User: The target is Protein yippee-like, from Bilateria.

Target sequence: MGRIFFDHIDVSTRFTGTTGRAFLFNKAVNLIFNDLQEKMMLTGRHFVRDVSCKKCLVKLGWMYEYACEEGQEYKEGHVILEKALITESN

Starting binder: PLPPDQLETLILRMRATITDEKGKKEPYIMIIPVVVPKDITKDDMHAVNMSIAMRFIDIKEKELPPNKDYHFSFTFRQIN

Computed backbone of the complex, before any changes:
């Protein structure tokens, strides 16, 4: 048999970005990761990188590189994409 | 557009599980035909699956109680 595709996607909907609804994804592709930034959020201090579409360079959200508070580690390596930004650009 | 001989139809089985704040899980299964280039890469296929997942979430959020947290878990498997 030839190639058989399999994929797994996890999405958490409890997030809000600068444009409204945002989703936390376990994996996203076709992104450019920008410089590391420190941000203080309601859930504590985080280190994040803005993410942009590789093809059109529009900012889509951010990636959590490090979460400083206990209980927030599940975000690390995951990507926030803002619903309004991905529906307009992609 | 691509000529028809450079396209193929994949039949995907999507299994979705919606988990609410109390941990209650609701399963969903859909069979989804997609037309893709024969040489589609794994990354481009992931983008197709992401688009399907986001459409499913958009539809389900209109049906789910508002102002609650949900987790969606998807598996996509080609079955043809």
């Amino acid at each position: 048999m030839g190639r058989i595709f399999f994929d797994h996607i996890d999405v958490s909907t409890r997030f809000t970005g600068t444009t409204g609804r945002a989703f936390l994804f376990n994996k996203a592709v076709n992104l450019i990761f920008n410089d590391l930034q420190e941000k203080m959020m309601l859930t504590g201090r985080h280190f994040v990188r803005d993410v942009s579409c590789k093809k059109c360079l529009v900012k889509l959200g951010w990636m959590y590189e490090y979460a400083c508070e206990e209980g927030q580690e599940y975000k690390e390596g995951h990507v926030i994409l803002e619903k309004a930004l991905i529906t307009e650009s992609n | 557009p691509l000529p028809p001989d450079q396209l193929e139809t994949l039949i995907l089985r999507m299994r979705a599980t919606i988990t609410d704040e109390k941990g209650k899980k609701e399963p969903y299964i859909m069979i989804i035909p997609v037309v893709v280039p024969k040489d589609i890469t794994k990354d481009d296929m992931h983008a197709v699956n992401m688009s399907i997942a986001m459409r499913f979430i958009d539809i389900k959020e209109k049906e789910l109680p508002p102002n609650k947290d949900y987790h969606f878990s998807f598996t996509f498997r080609q079955i043809n």

Reply: All structures and binding effects here are a model's predictions, plausible guesses rather than measurements.

User: Binder Glu61 forms a salt bridge with target Arg21, and binder Asp69 rests against target Arg14. Suppose Glu61Gln and Asp69Val are present. Is the predicted binding poorer?

Reply: Yes, poorer. Val69 still meets Arg14 and Gln61 hydrogen-bonds to Arg21, but removing negative charge beside these arginines probably costs attraction. The starting binder remains the template, the best design so far.

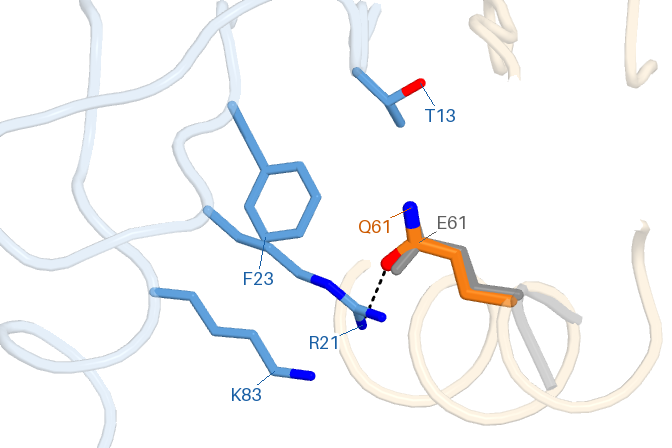
Glu61Gln, old side chain gray and new orange, with target Thr13, Arg21, Phe23 and Lys83 in blue. Each close-up shows one of several predicted models, with close polar atoms joined by dashes; the description keeps to bonds found in a majority of the models.

User: If Ala47Gly, Glu61Asp and Phe74Leu are adopted, are they worth keeping? Ala47 grazes target Val29 and Asn30; Phe74 lies against target Ile9.

Reply: No, predicted binding declines. Asp61 bridges to target Arg21 and Lys83, but Leu74 loses the Ile9 packing and a backbone bond to target His8. That loss, or glycine loosening the helix, may be responsible.

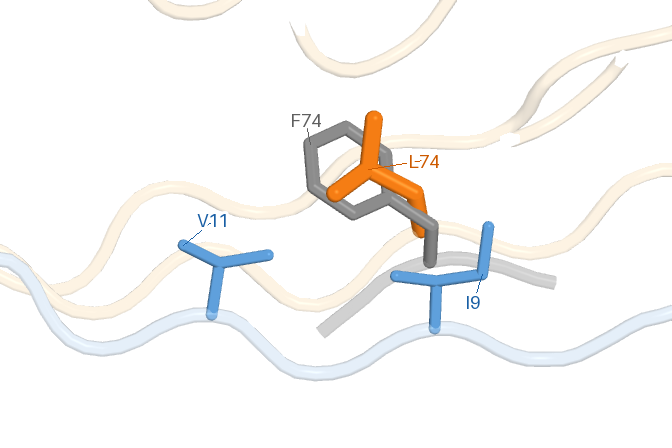
Phe74Leu with target Ile9 and Val11.

User: Say whether Lys42Phe with Phe76Leu hurts or helps. Lys42 brushes target Phe5, and Phe76 touches target Ile9.

Reply: Neither, in the prediction, so the template stays. Phe42 settles against target Arg3 and Phe5, while Leu76 leaves Ile9 but keeps its backbone bond to target Asp7. Gain and loss may cancel.

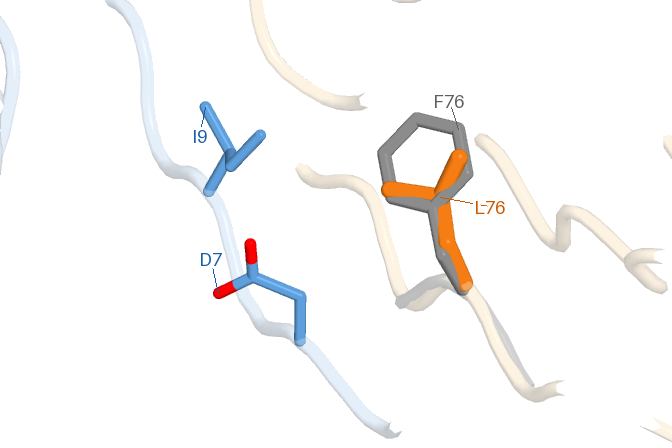
Phe76Leu with target Asp7 and Ile9.

User: How do Lys42Arg, Asp44His and Gln78Lys alter the interaction? Asp44 skims target Asn30; Gln78 touches target Ile4 and bonds to target Phe5's backbone.

Reply: The modelled interaction is diminished. Arg42 and His44 find no lasting partner. Lys78 keeps the backbone pairing but sits against target Arg3, perhaps unfavorably given their like charges. Binder Ile40 and Met45 also lose Phe5.

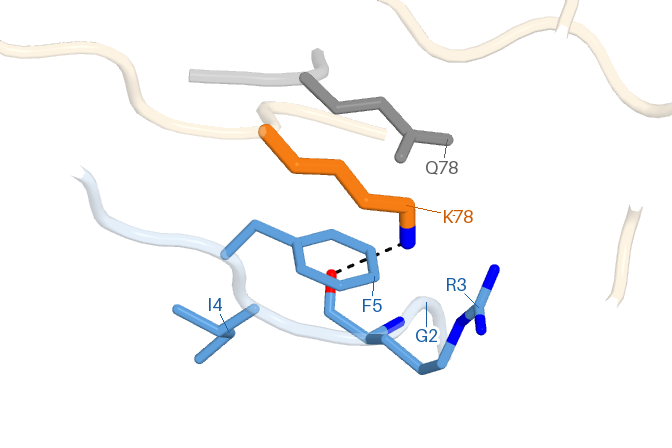
Gln78Lys with target Gly2, Arg3, Ile4 and Phe5.

User: Rate Asp44Asn, Phe74Met and Arg77Glu for affinity. Arg77 leans on target Phe6, with Phe74 on target Ile9.

Reply: Strongly negative, most likely. No reliable complex is predicted, so contacts cannot explain it. Two replacements alter the binder strand that pairs with the target, which may matter.

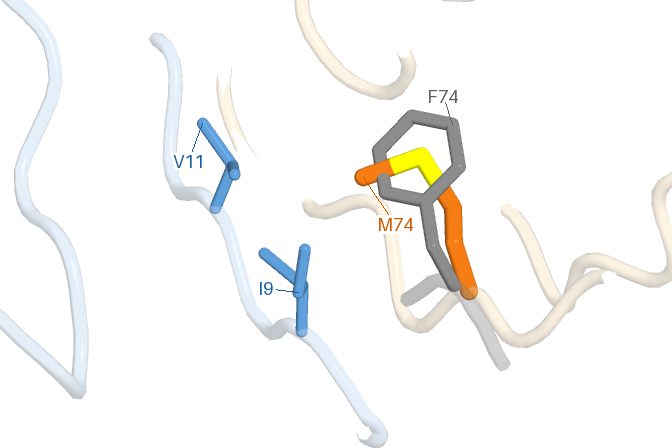
Phe74Met with target Ile9 and Val11.

User: Leu10 touches target Phe5, Asp58 pairs with target Lys83, and Phe72 covers target Thr13. Would Leu10Val, Asp58Glu and Phe72His make a poorer binder?

Reply: No, it is predicted to be about as good, and the template stands. Those side-chain contacts all disappear, suggesting they are dispensable, while His72 retains the backbone pairing with target Val11.

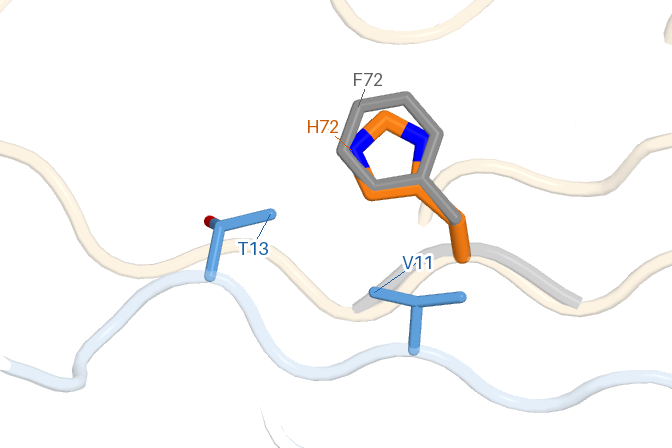
Phe72His with target Val11 and Thr13.

User: Are Ile40Val, Ile57Phe and Gln78Asn worth adopting? Ile40 and Gln78 contact target Phe5, and Ile57 contacts target Val11.

Reply: No, computed binding falls. Val40 and Asn78 gain bonds to target Arg3, but Phe57 trades Val11 for target Thr13 and Phe23. Binder Phe74 loses its bond to target His8, so the bulkier ring may disturb the neighboring strands.

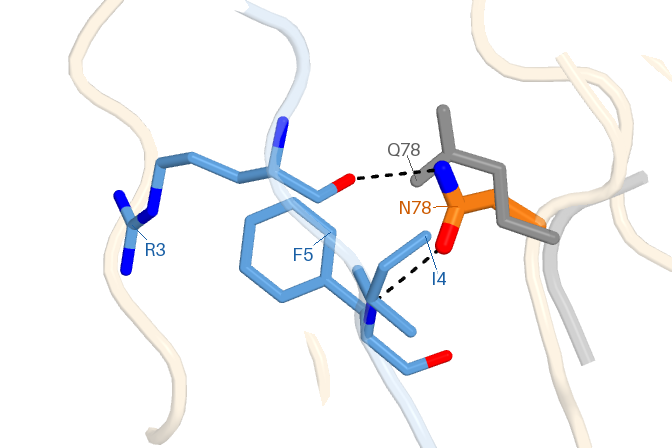
Gln78Asn with target Arg3, Ile4 and Phe5.

User: Does Ile57Phe with Asp58Gly hurt or help? The originals meet target Val11 and Lys83, respectively.

Reply: It is predicted to hurt greatly, leaving no trustworthy docking arrangement. A crowded ring beside a helix-weakening glycine is a plausible cause, though their effects cannot be separated.

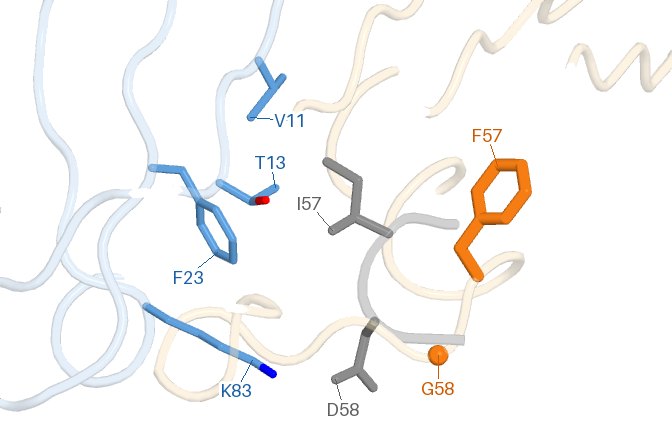
Ile57Phe and Asp58Gly, laid onto the template's pose, with target Val11, Thr13, Phe23 and Lys83.

User: State what Ile57Lys and Asp69Asn do to the interaction, given Ile57 on target Val11 and Asp69 on target Arg14.

Reply: The predicted interaction is sharply diminished, and the binder's placement becomes uncertain. Lysine would bring charge into a greasy patch, while asparagine removes an acid near arginine.

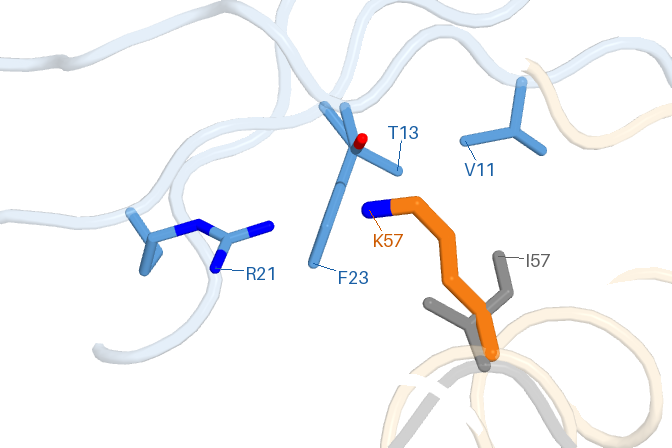
Ile57Lys, laid onto the template's pose, with target Val11, Thr13, Arg21 and Phe23.

User: Rate Ile40Val with Glu61Lys. Ile40 sits on target Phe5, and Glu61 pairs with target Arg21.

Reply: Very negative for predicted affinity. Val40 still touches Phe5, whereas Lys61 puts positive charge next to Arg21. Turning attraction into repulsion is the likelier cause.

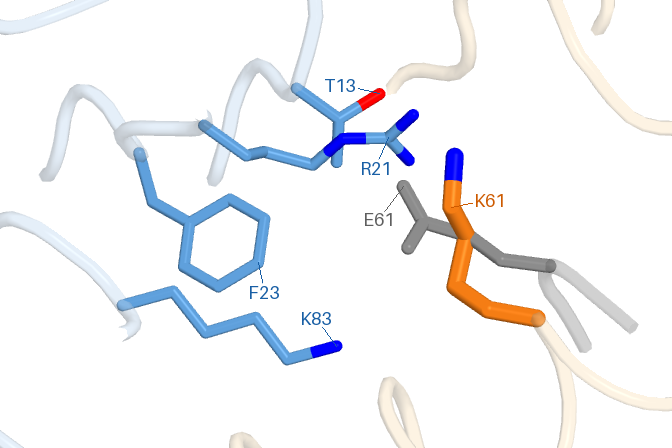
Glu61Lys with target Thr13, Arg21, Phe23 and Lys83.

User: Suppose Glu61Pro, Asp69Phe and Tyr70Arg are present. The old residues meet target Arg21, Arg14 and Thr13, respectively. Is binding poorer?

Reply: Yes, far poorer by prediction, with no dependable bound structure. Proline may distort the helix, and the set makes the binder more positive near target arginines.

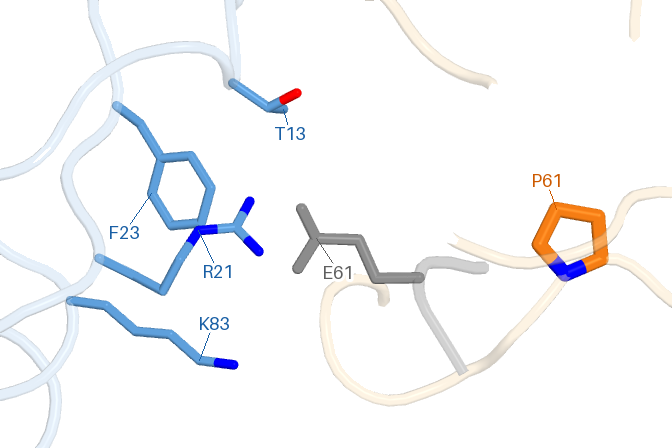
Glu61Pro, laid onto the template's pose, with target Thr13, Arg21, Phe23 and Lys83.

User: Met50 nestles against target Ile9 and Phe25. Is Met50Tyr worth keeping alongside Glu61Gln, at the target Arg21 salt bridge?

Reply: No, expected binding drops steeply, and the model cannot place the binder with confidence. Tyrosine may be too bulky here, compounding the loss of Glu61's charge.

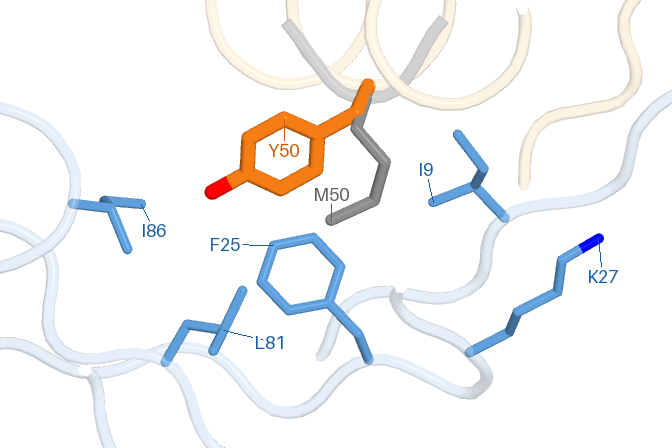
Met50Tyr with target Ile9, Phe25, Lys27, Leu81 and Ile86.

User: Do Tyr70Phe and Phe72Glu hurt or help? Tyr70 bonds through its backbone to target Thr13, which Phe72's ring touches.

Reply: Neither, as modelled, so the template is unchanged. Both positions keep their backbone bonds, and Phe70 takes over the packing against Thr13. Position 72 again seems to matter mainly through its backbone.

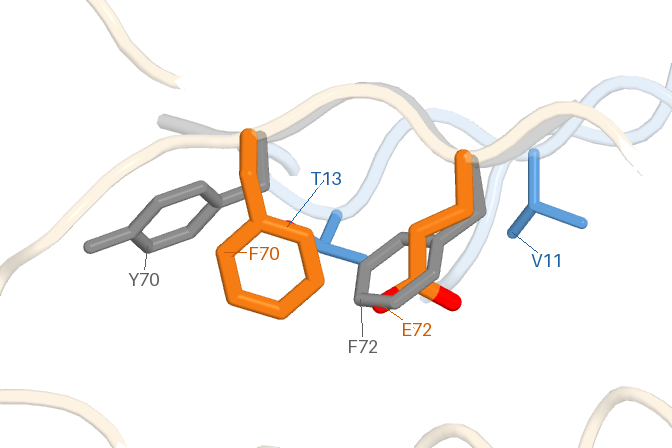
Tyr70Phe and Phe72Glu with target Val11 and Thr13.

User: How do His46Ser, Met50Gln and Gln78Asn alter the interaction? His46 contacts target Asp7, Ile9, Lys27 and Val29; Met50, target Ile9 and Phe25; Gln78, target Ile4 and Phe5.

Reply: They leave predicted binding essentially unaltered and are not kept. Ser46 retains only Asp7 and Val29, and Gln50 moves to target Ala28. New links, from Asn78 to target Arg3 and binder Glu61 to target Lys83, may compensate.

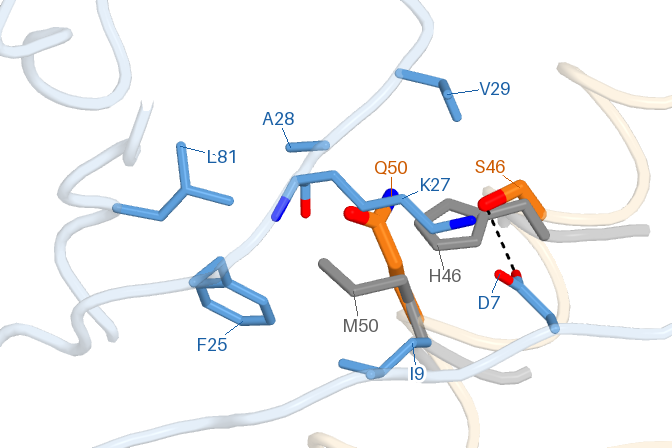
His46Ser and Met50Gln with target Asp7, Ile9, Phe25, Lys27, Ala28, Val29 and Leu81.

User: Rate Ala47Asp, Ser73Ala and Gln78Met. Ala47 grazes target Asn30, Ser73 hydrogen-bonds to target Asp10, and Gln78 lies along target Ile4 and Phe5.

Reply: Positive, according to the prediction, and this candidate becomes the template. Binder Asp47 and Asp44 both hydrogen-bond to Asn30. Ala73 gives up the Asp10 bond, but binder His71 supplies one. Met78 lays an uncharged chain against target Arg3 and Phe5, keeping the backbone pairing. Any of these could contribute.

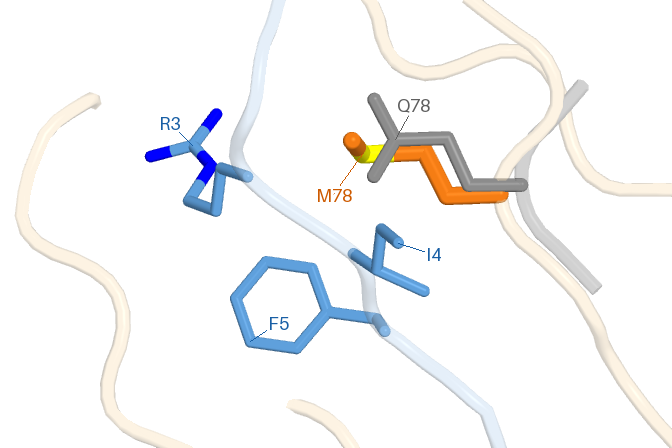
Gln78Met with target Arg3, Ile4 and Phe5.

User: In this template, Ile57 touches target Val11 and Phe23, while Asn80 has no lasting partner. Would Ile57Arg and Asn80Gln make it poorer?

Reply: Yes, much poorer in the model, which finds no convincing complex. As with lysine, a long charged chain at 57 probably suits this hydrophobic patch badly.

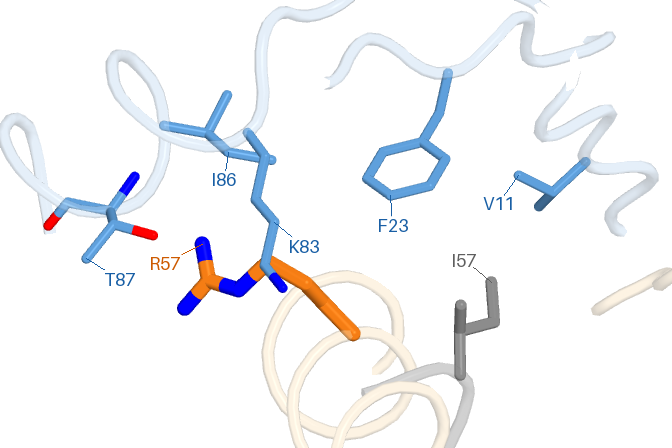
Ile57Arg, laid onto the template's pose, with target Val11, Phe23, Lys83, Ile86 and Thr87.

User: Asp43 rests on target Val29, and Phe74 on target Ile9 and Val11. Are Asp43Asn and Phe74Trp worth adopting?

Reply: No, predicted binding declines greatly, although both positions keep their contacts. Elsewhere, binder Ile40 loses target Phe5, Asp44 loses target Asn30, and His46 packs less on target Asp7. The larger ring may shift the helix, but the contacts do not clearly explain so large a drop.

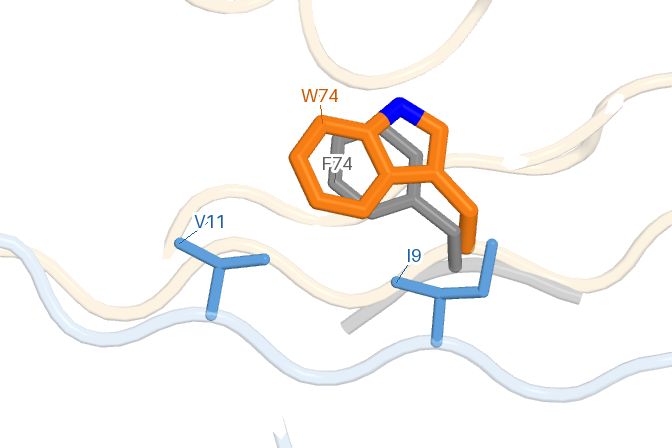
Phe74Trp with target Ile9 and Val11.

User: Do Asp43Tyr, Ile57Phe and Lys68Leu hurt or help? Asp43 meets target Val29, Ile57 meets target Val11 and Phe23, and Lys68 brushes target Thr13.

Reply: They are expected to hurt severely, and no credible binding arrangement emerges. Phe57 is again a suspect, though it never appears alone.

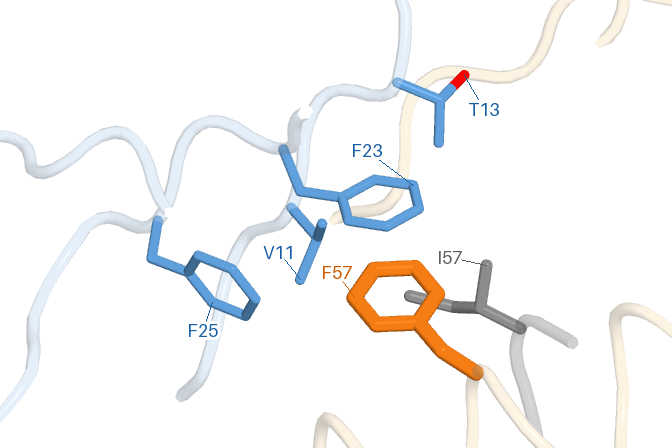
Ile57Phe, laid onto the template's pose, with target Val11, Thr13, Phe23 and Phe25.

User: State how Asn49His and Met50Val alter the interaction. Asn49 hydrogen-bonds to target Asp7, and Met50 touches target Ile9 and Phe25.

Reply: The predicted interaction is enhanced, making this the new template. His49 keeps the hydrogen bond and also packs against Asp7, while Val50 holds Phe25 but releases Ile9. A broader contact at 49 and a compact side chain at 50 may seat the helix better.

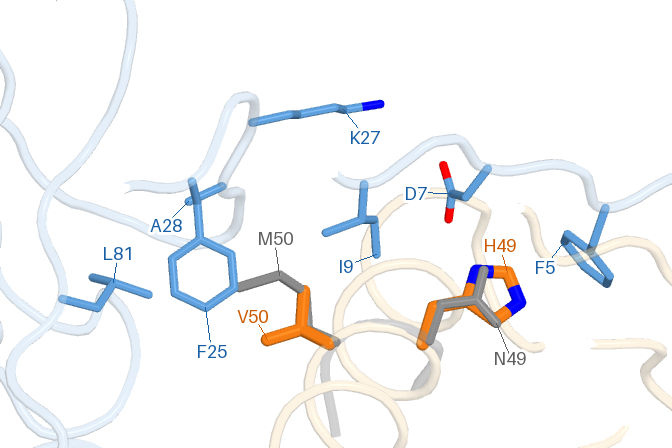
Met50Val and Asn49His with target Phe5, Asp7, Ile9, Phe25, Lys27, Ala28 and Leu81.

User: Which design is best overall?

Reply: That latest template, which carries Ala47Asp, Asn49His, Met50Val, Ser73Ala and Gln78Met. It is predicted to bind far better than the starting binder, with a confidently modelled interface.

Final sequence: PLPPDQLETLILRMRATITDEKGKKEPYIMIIPVVVPKDITKDDMHDVHVSIAMRFIDIKEKELPPNKDYHFAFTFRMIN

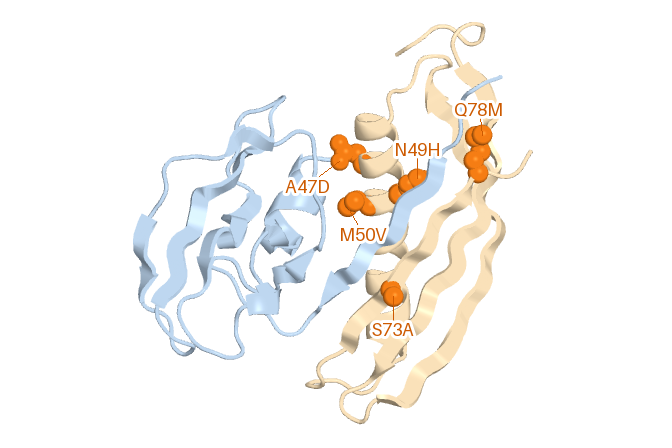
The whole final complex, target pale blue and binder pale orange, with side chains that differ from the start as orange spheres.

User: What does this target want from a binder?

Reply: The predictions favor a binder strand, residues 70 to 78, paired backbone to backbone with the target from Phe5 to Thr13. Side chains at 72 and 76 seem adaptable, but Phe74 is best left on target Ile9 and Val11. Uncharged Met78 suits target Phe5, as do binder Ile40 and Met45.

Along the helix, they favor hydrogen-bonding side chains at 46 and 49 for target Asp7, and aspartates at 44 and 47 for target Asn30. The hydrophobic patch takes aliphatic residues: Val50 on target Phe25, Met54 on target Phe23, Phe25 and Ile86, and Ile57 on target Val11. Glu61 supplies the negative charge facing target Arg21.

They disfavor aromatic or positive residues at 57, tyrosine at 50, glycine or proline in the helix, and loss of the acids at 61 and 69. Because every candidate combines replacements, each of these single-position preferences remains an inference.